The target was acylphosphatase, with this sequence: MTTNNNGQAEERRAKTVRVLIKGRIQGVFYRNWTVENARELGMNGWVRNRRDGSVEALFSGDTQLVDRMVEKCRCGPNGASVTGVQVHPSSETAGDGFQKKPTL

The starting antibody Fv (heavy chain H: and light chain L:, each numbered sequentially) was: VH: QVQLVQSGAEVKKPGASVKVSCKASGYTYTSQRINWVRQAPGQGLEWMGWITLFKGTTDYAQKVQGRVTMTADTSTSTAYMDLRSLRSDDTAVYYCARLFYNDGGQLKSVWGQGTTVTVSS VL: DIVMTQTPLSLSVTPGQPASISCKSSQSLDDEDGEKYLYWYLQKPGQPPQLLIYEVSRRASGVPDRFSGSGSGTDFTLKISRVEAEDVGIYYCMQKDDFTWTFGQGTKVEIK

Structure prediction before any mutation:
Amino acid sequence: MTTNNNGQAEERRAKTVRVLIKGRIQGVFYRNWTVENARELGMNGWVRNRRDGSVEALFSGDTQLVDRMVEKCRCGPNGASVTGVQVHPSSETAGDGFQKKPTL
Amino acid sequence: QVQLVQSGAEVKKPGASVKVSCKASGYTYTSQRINWVRQAPGQGLEWMGWITLFKGTTDYAQKVQGRVTMTADTSTSTAYMDLRSLRSDDTAVYYCARLFYNDGGQLKSVWGQGTTVTVSS
Amino acid sequence: DIVMTQTPLSLSVTPGQPASISCKSSQSLDDEDGEKYLYWYLQKPGQPPQLLIYEVSRRASGVPDRFSGSGSGTDFTLKISRVEAEDVGIYYCMQKDDFTWTFGQGTKVEIK
């Protein structure tokens, strides 16, 4: 078992989730809201619009902060009307940083 | 309530350096970007760069690249902007600022009160 | 680099009359899905800038509905339907991408 002051990050659980957000959420700057909030919480990953009208995101980081980010997604920016947030564990490797991806 | 409080006015000679502080308060997550913007007398706003308080990641405007160093002290939630090799045209009010979404999903903009830096011989 | 150009640079308005400020970008601000990251700030005398309009047309909290923003592509407009004495100051448009902020040169609004 490894423990040190910097190794508290090694003991803190990181997780990665893929999130699908549904509602009236495209055209209300949901992706920009996501980027700004995710960066504030130190997330790596991405966000994109989907052609079916949903928004999809990958959030990777400290477990507590990932949970906080997902909780924020249930509200979104002013003007968004979120009707569902589906959260799935993911093994996808997030790159460095958080950015928008092309619409899929 | 989110606040940014800056250090006091500075008078410097050409060739010197200045270090302006910006203390952030009123929130619990600190990976947010603190932007630095300056305004020369009678002039418009000029973005200088940003730093994240927690990670210390920076991005600098091209015009000041090489002369500016931004740092952060996470224990005090304070960002610093150090401008070196000062010239008379660096005379300006220096602001720290951030944009963030509040819990209601509305965008907020918070600016420090400004720090006047005067560079004169 | 994106250049933001405001017109007019100075505007003298009789109280109660409308005012309009134009902001043009050197390239389109539309993202892939047509969203635009254009902001308006007011800097009142002796104060730091305060946000008026974000994301082209959304009013910041506490901003009166006499302020409105519009535009697309490269052309954006801030309108004040009835200018009041408290609206005096310098108005800046700003664009923001993932990394940088770029301000227009400012429009001074004063009461006649």
């Amino acid at each position: 078992m490894t423990t040190n002051n910097n190794g508290q990050a090694e003991e803190r659980r990181a997780k990665t989730v893929r999130v699908l957000i549904k509602g009236r959420i495209q055209g209300v700057f949901y992706r920009n809201w996501t980027v700004e909030n995710a960066r504030e919480l130190g997330m790596n990953g991405w966000v994109r619009n989907r052609r079916d009208g949903s928004v999809e995101a990958l959030f990777s980081g400290d477990t507590q902060l990932v949970d906080r980010m997902v909780e924020k997604c249930r509200c979104g920016p002013n003007g968004a009307s979120v009707t569902g947030v589906q959260v799935h564990p993911s093994s996808e490797t997030a790159g460095d940083g958080f950015q928008k991806k092309p619409t899929l | 309530q989110v606040q940014l409080v800056q250090s006091g006015a500075e008078v410097k000679k050409p060739g010197a350096s200045v270090k302006v502080s910006c203390k952030a308060s009123g929130y619990t997550y600190t990976s947010q970007r603190i932007n630095w913007v300056r305004q020369a007398p009678g002039q418009g706003l000029e973005w200088m760069g940003w730093i994240t308080l927690f990670k210390g990641t920076t991005d600098y405007a091209q015009k000041v690249q090489g002369r500016v160093t931004m740092t952060a002290d996470t224990s005090t939630s304070t960002a610093y902007m150090d401008l070196r090799s000062l010239r008379s045209d660096d005379t300006a009010v220096y602001y720290c600022a951030r944009l963030f979404y509040n819990d209601g999903g509305q965008l907020k903009s918070v600016w420090g009160q400004g720090t006047t830096v005067t560079v004169s011989s | 680099d994106i250049v933001m150009t405001q017109t007019p640079l100075s505007l003298s308005v009789t109280p109660g009359q409308p005012a309009s400020i134009s902001c043009k970008s050197s390239q389109s601000l539309d993202d892939e899905d047509g969203e635009k990251y254009l902001y308006w700030y007011l800097q009142k005398p002796g104060q730091p800038p305060q946000l008026l309009i974000y994301e082209v047309s959304r009013r910041a909290s506490g901003v009166p509905d006499r302020f409105s923003g519009s535009g697309s592509g490269t052309d954006f407009t801030l309108k004040i339907s009835r200018v009041e004495a408290e609206d005096v100051g310098i108005y800046y448009c700003m664009q923001k991408d993932d990394f940088t902020w770029t301000f227009g040169q400012g429009t001074k609004v004063e009461i006649k």

All structures and effects below were predicted by a model, not measured, and real binding may differ.

## Candidate 1: L:K96Y

With L:K96Y in CDR-L3, computed binding went down. The lysine had formed a salt bridge with E36, on a target helix (target residues carry no prefix). Tyrosine cannot supply that positive charge, which may explain the drop, but the model could not place this candidate reliably enough to show new contacts. The starting design remained the parent.

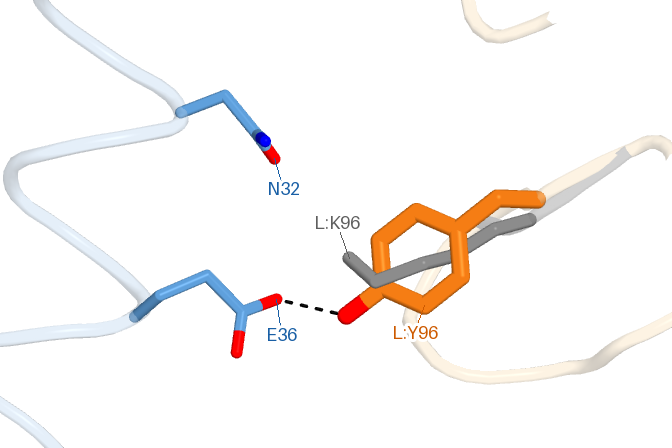
L:K96Y is shown near N32 and E36, with the old side chain gray, the new one orange and target residues blue. Throughout, dashed lines are the polar contacts of just the one model drawn; a bond that most other predictions lack is treated as absent in the text.

## Candidate 2: L:R58G

The CDR-L2 substitution L:R58G was expected to give a weaker binder and was dropped. The arginine had rested against V28 and hydrogen bonded to the backbones of V28 and N78, both in target loops. The glycine complex was too uncertain to interpret, so losing those contacts could not be separated from making the CDR more flexible.

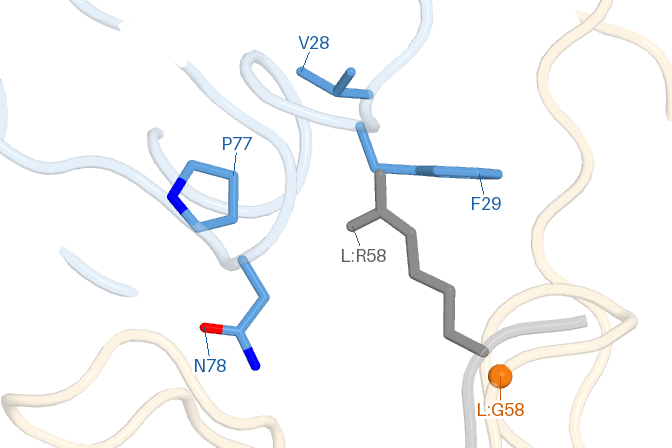
L:R58G is shown with target residues V28, F29, P77 and N78.

## Candidate 3: H:S31A

H:S31A in CDR-H1 left computed binding about level. Serine had sat against R39, whereas alanine lay against E40 and L41, further along the same helix. One small side chain apparently served about as well as the other, and the parent kept its serine.

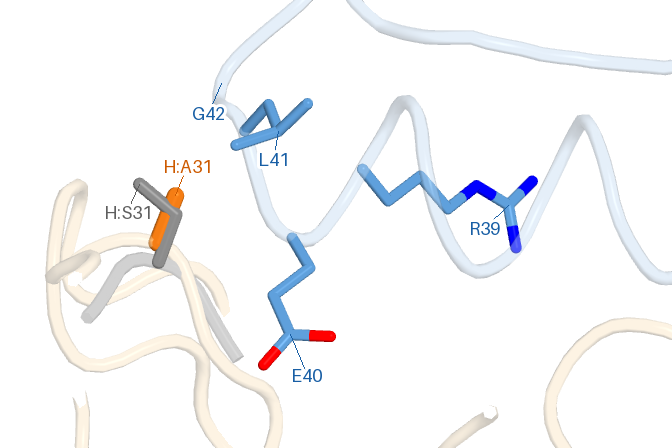
H:S31A is shown beside target residues R39, E40, L41 and G42.

## Candidate 4: L:K36V

L:K36V in CDR-L1 sent computed binding up, and this candidate became the parent. Lysine and valine each only grazed F29, so direct contacts did not explain the gain. Valine may have steadied the loop, since its neighbours L:E35 and L:Y37 both engaged the target.

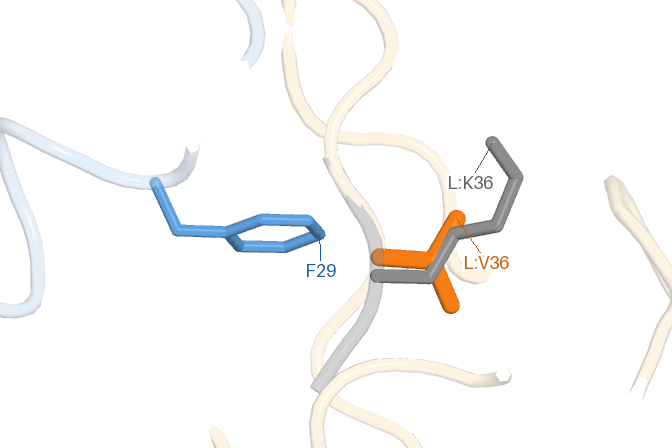
L:K36V is shown with target residue F29.

## Candidate 5: L:Y37D + L:F99D

Combining L:Y37D + L:F99D gave what was expected to be a much stronger binder, and both substitutions were carried forward. In CDR-L1, the tyrosine had leaned on F29 and N32 and hydrogen bonded to K100. The shorter aspartate traded all that for a hydrogen bond to N32, while H:Y101 lost its own hydrogen bond to that residue.

In CDR-L3, the phenylalanine had made no lasting contact, whereas L:D99 formed a salt bridge with R39, despite lying near the negatively charged E36. The new charge pair was a plausible contributor, but neither substitution was tested alone.

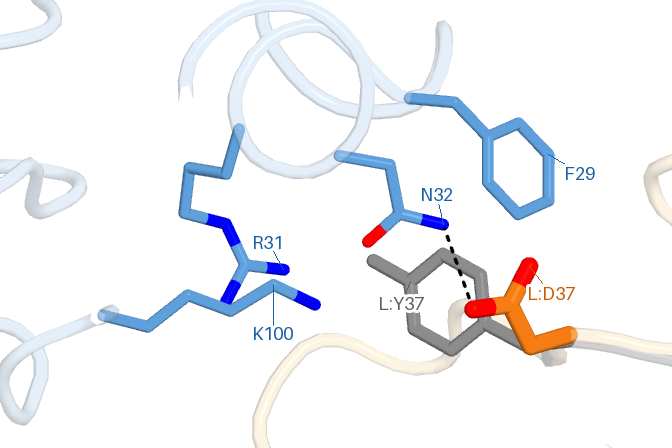
L:Y37D is shown among target residues F29, R31, N32 and K100.

## Candidate 6: H:F54N

Computed binding hardly moved with H:F54N in CDR-H2, so the parent was unchanged. Neither the aromatic ring nor the small polar amide made consistent contact with the target, which fitted the indifference to such a different side chain.

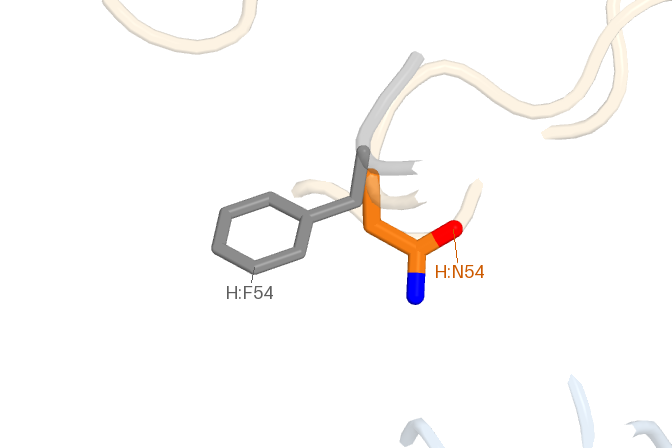
H:F54N is shown with no target residue close enough to draw.

## Candidate 7: L:R58N

The candidate carrying L:R58N was expected to be a stronger binder and took over as parent. By this stage the arginine had retained only its hydrogen bond to the N78 backbone. Asparagine made no regular target contact, but nearby L:E55 gained a hydrogen bond to N32, suggesting an indirect benefit through CDR-L2. Arginine was therefore dispensable in this parent. The earlier drop with glycine might have reflected loop flexibility or the different surrounding sequence.

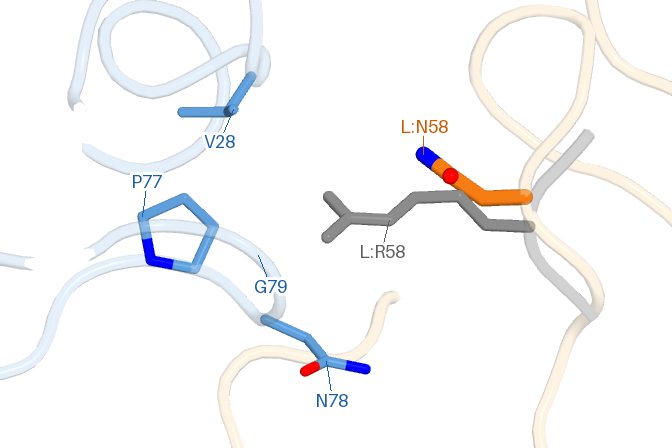
L:R58N is shown with target residues V28, P77, N78 and G79.

## Candidate 8: L:D31N

L:D31N in CDR-L1 brought computed binding down and was not kept. The aspartate had formed a salt bridge with the target's R31, while asparagine merely brushed R31 and K100. Because the two side chains are nearly the same size and shape, the comparison pointed to the negative charge as the useful feature.

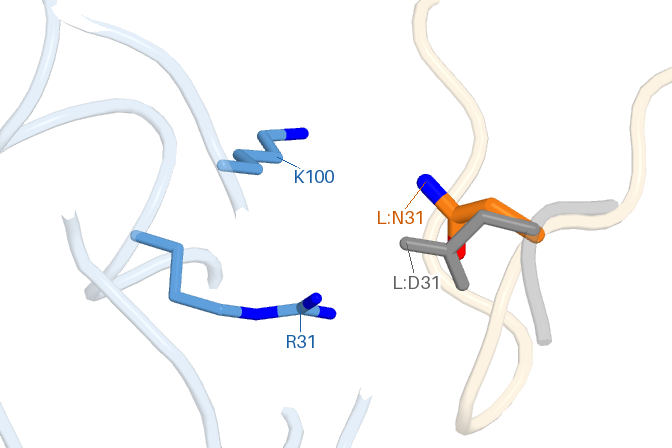
L:D31N is shown near target residues R31 and K100.

## Candidate 9: L:E55F

After L:E55F in CDR-L2, computed binding went down sharply, and the parent kept its glutamate. That residue had lain against F29 and hydrogen bonded to N32. Phenylalanine touched both but could not make the bond. The hydrogen bonds from L:E35 to the V28 backbone and from L:D37 to N32 also disappeared, so the bulky ring probably disrupted a wider polar network.

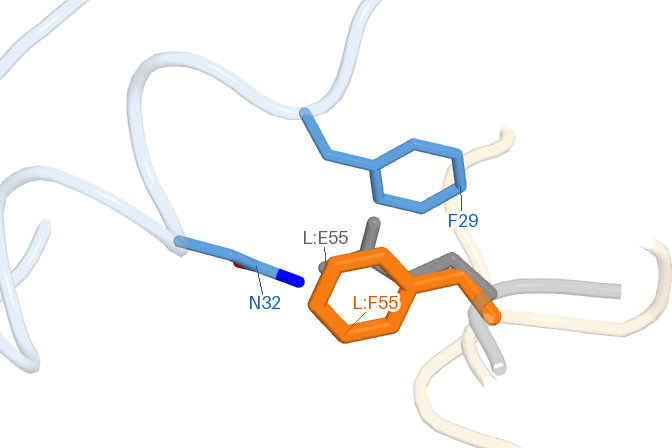
L:E55F is shown beside target residues F29 and N32.

## Candidate 10: H:S31D + H:G105Q

H:S31D + H:G105Q was expected to make a weaker binder, and neither substitution was retained. In this parent H:S31 hydrogen bonded to the R39 backbone, whereas aspartate only skimmed R39 and E40. In CDR-H3, glutamine preserved the glycine's backbone hydrogen bond with N78 and added contact with P77 and N78. Elsewhere, H:K55 lost its salt bridge with D96 and H:Y101 came away from N32. Either substitution, or both, could have been responsible.

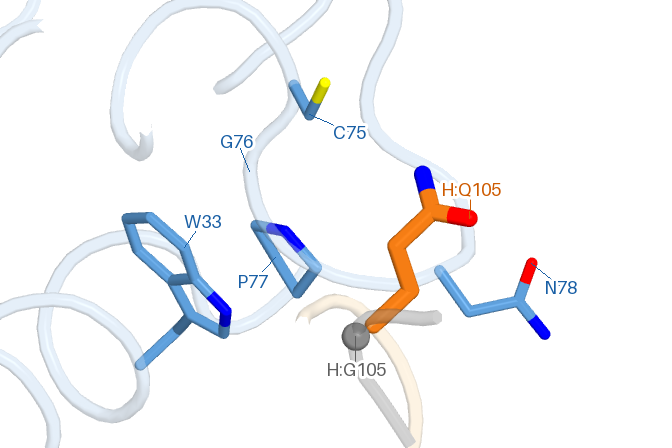
H:G105Q is shown with target residues W33, C75, G76, P77 and N78.

## Candidate 11: H:G105T

On its own, H:G105T drove computed binding far down and was discarded. The hydrogen bond between the glycine and N78 backbones vanished, leaving threonine in faint contact with W33, G76 and N78. H:Y101 again lost contact with N32. Threonine branches right beside the backbone, which may have prevented a close approach that glycine, and even glutamine, had allowed.

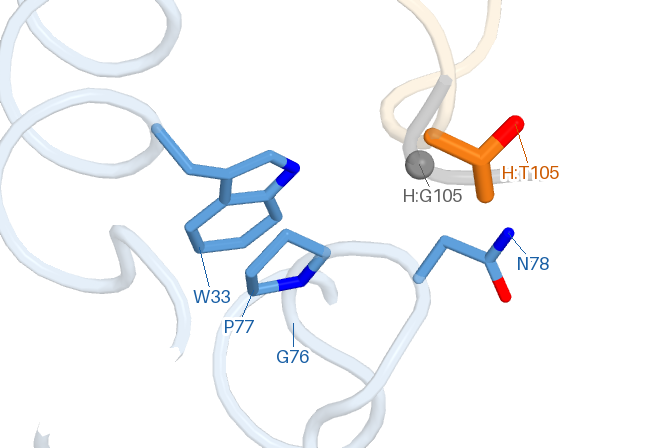
H:G105T is shown near target residues W33, G76, P77 and N78.

## Candidate 12: H:Y29T + L:D37G

A much weaker binder was expected from H:Y29T + L:D37G, so the parent stood. The CDR-H1 tyrosine had rested on E40 and L41, and L:D37 had hydrogen bonded to N32. Neither smaller replacement stayed in touch with the target. L:D99 also lost its salt bridge with R39 and its proximity to E36, while H:Q32 gained contact with E40. With losses on both chains, the cost could not be assigned to one substitution.

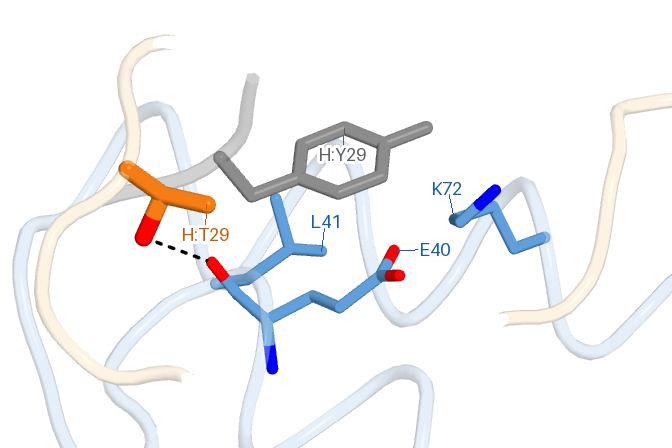
H:Y29T is shown with target residues E40, L41 and K72.

## Candidate 13: H:Y101F

Computed binding went down steeply with H:Y101F in CDR-H3, and tyrosine stayed. It had nestled against N32, W33 and E36 on the target helix, whereas phenylalanine reached only W33 and E36. The hydroxyl thus seemed important for the fit at N32. It had no hydrogen bond to the target in this parent, however, so the contacts only partly explained so large an effect.

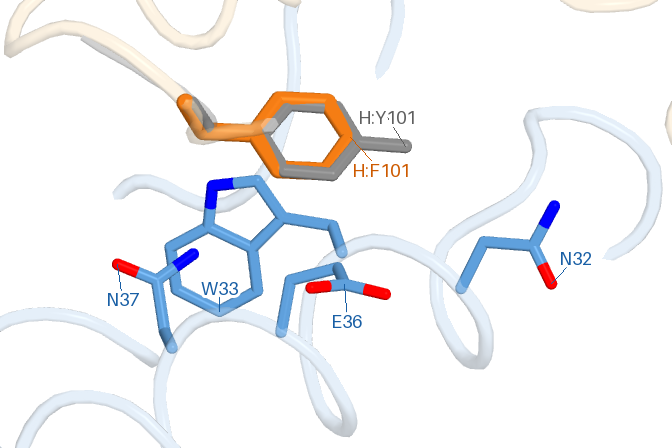
H:Y101F is shown against target residues N32, W33, E36 and N37.

## Candidate 14: H:Q106L

The H:Q106L candidate was expected to bind about as well as the parent and did not replace it. Glutamine and leucine both lay against N78. This CDR-H3 contact apparently needed some side-chain surface but not the glutamine's amide.

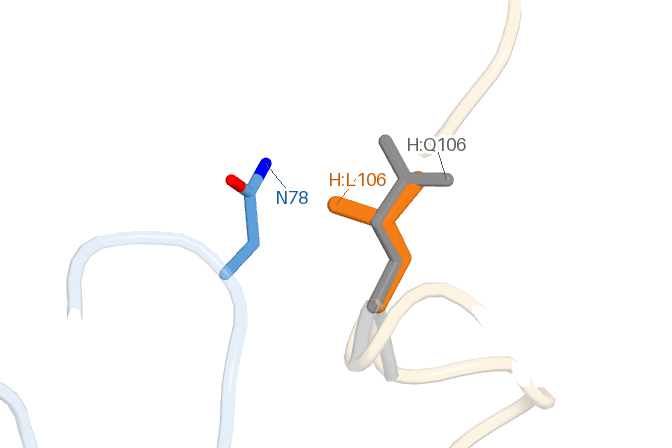
H:Q106L is shown beside target residue N78.

## Candidate 15: H:G104Q + L:E35M

With H:G104Q + L:E35M, computed binding went far down, and the pair was set aside. Glycine and glutamine at H:104 both just grazed N78. L:E35, by contrast, had hydrogen bonded to the backbone of G27, V28 and F29, rested against F29 and formed a salt bridge with R31. Methionine offered only nonpolar contact with G27 and F29. The binder also shifted, and H:Y29 left L41. Loss of the carboxylate looked the likelier cause, though this candidate did not isolate it.

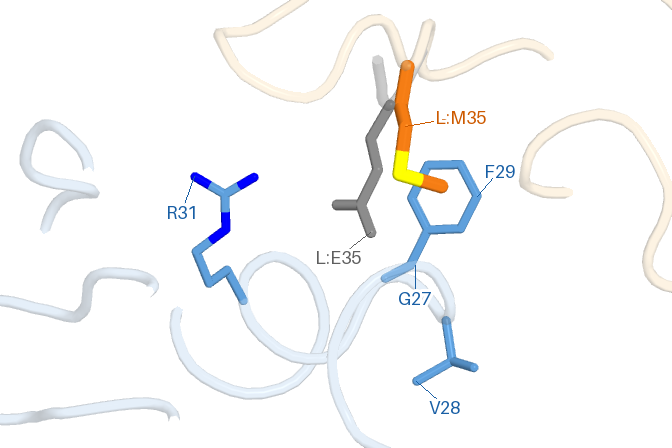
L:E35M is shown with target residues G27, V28, F29 and R31.

## Candidate 16: H:T30D + L:E35V

The pair H:T30D + L:E35V was expected to yield a far weaker binder and was not carried forward. Valine kept none of the glutamate's contacts. In CDR-H1, threonine had lightly touched E40, whereas aspartate formed salt bridges with R68 and K72.

The binder settled differently, with H:D103 pairing with R68, and H:Q32 and H:R33 gaining backbone hydrogen bonds to E40. H:R33 moved away from the similarly charged R39, but H:Y29 lost L41 and H:K55 lost D96. The new interactions apparently could not make up for those given up.

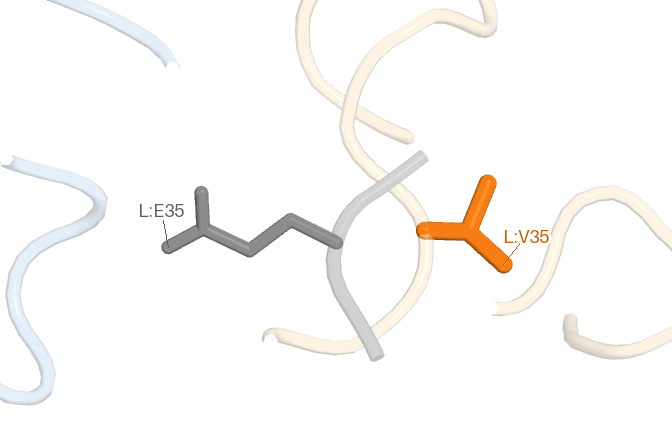
L:E35V is shown with the old binder laid onto the new pose and no target residue close enough to draw.

## Candidate 17: H:Y101H

H:Y101H took computed binding down by a large margin, leaving the parent in place. Histidine stayed against W33 and E36 and added backbone and side-chain hydrogen bonds to E36, while H:D103 gained a salt bridge with K72. Like phenylalanine, though, it lost contact with N32. Together the two variants suggested that tyrosine's full reach mattered more than an aromatic ring alone or extra polar bonds.

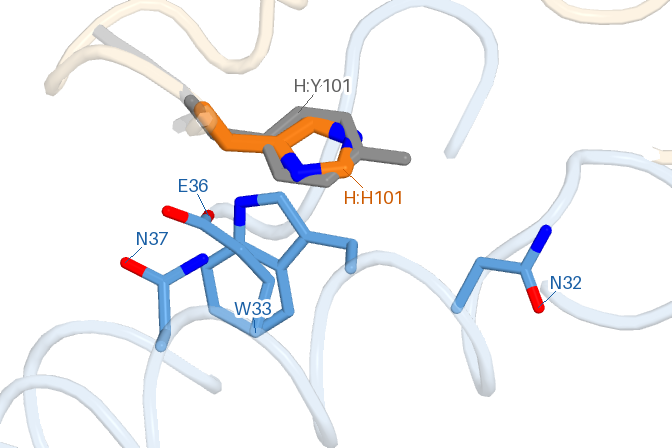
H:Y101H is shown among target residues N32, W33, E36 and N37.

## Candidate 18: H:G104L

Computed binding was essentially unchanged by H:G104L in CDR-H3, and glycine was retained. Both residues made only glancing contact with N78. This tolerance of a large side chain supported the inference that L:E35M had caused most of the drop in candidate 15.

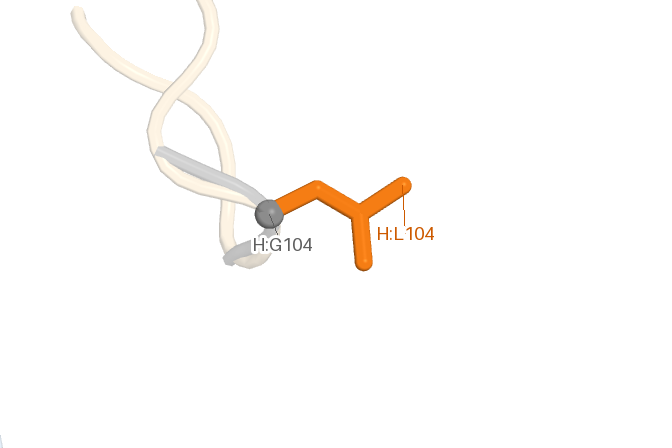
H:G104L is shown without target residues, as none was close enough to draw.

## The resulting design and the target's preferences

Candidate 7 was the best overall, carrying L:K36V + L:Y37D + L:R58N + L:F99D. It was expected to be a much stronger binder than the starting design, and its interface was modelled with confidence.

Its sequence was: VH: QVQLVQSGAEVKKPGASVKVSCKASGYTYTSQRINWVRQAPGQGLEWMGWITLFKGTTDYAQKVQGRVTMTADTSTSTAYMDLRSLRSDDTAVYYCARLFYNDGGQLKSVWGQGTTVTVSS VL: DIVMTQTPLSLSVTPGQPASISCKSSQSLDDEDGEVDLYWYLQKPGQPPQLLIYEVSNRASGVPDRFSGSGSGTDFTLKISRVEAEDVGIYYCMQKDDDTWTFGQGTKVEIK

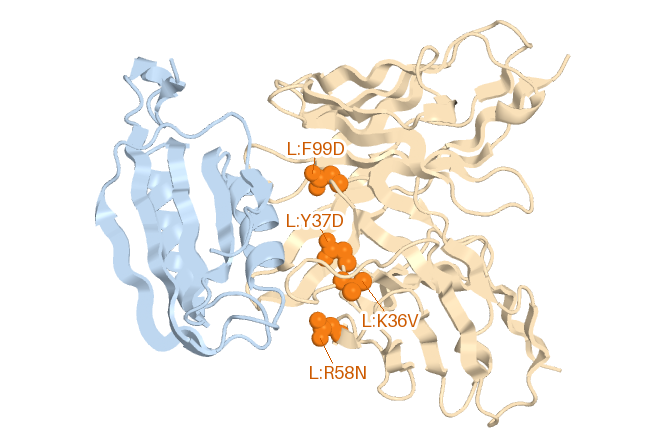
The whole final complex is shown with the target pale blue, the binder pale orange and side chains that differ from the start as orange spheres.

The predictions favored an acidic CDR-L1 around the target's R31 and the loop from G27 to F29. L:E35 engaged both, L:D31 and L:D33 also paired with R31, and L:E32 hydrogen bonded to T103, although the last two positions were never varied. At N32, the favored design offered hydrogen bond acceptors from L:D37 and L:E55. Nearby, valine at L:36 and asparagine at L:58 seemed to help indirectly.

Along the target helix, opposite charges met: L:K96 with E36, L:D99 with R39 and the untested H:R98 with E40. Tyrosine was strongly preferred at H:101, spanning N32, W33 and E36, while H:Y29 covered E40 and L41. Off the helix, H:K55 paired with D96, and glycine at H:105 suited the backbone hydrogen bond with N78.

The predictions argued against removing the charges at L:31, L:35 or L:96, putting an aromatic ring at L:55, or using glycine at L:58 or threonine at H:105. H:54, H:104 and H:106 tolerated the single substitutions tried, as H:31 did alanine. Overall, they favored preserving the contacts around R31 and N32 over adding new ones elsewhere.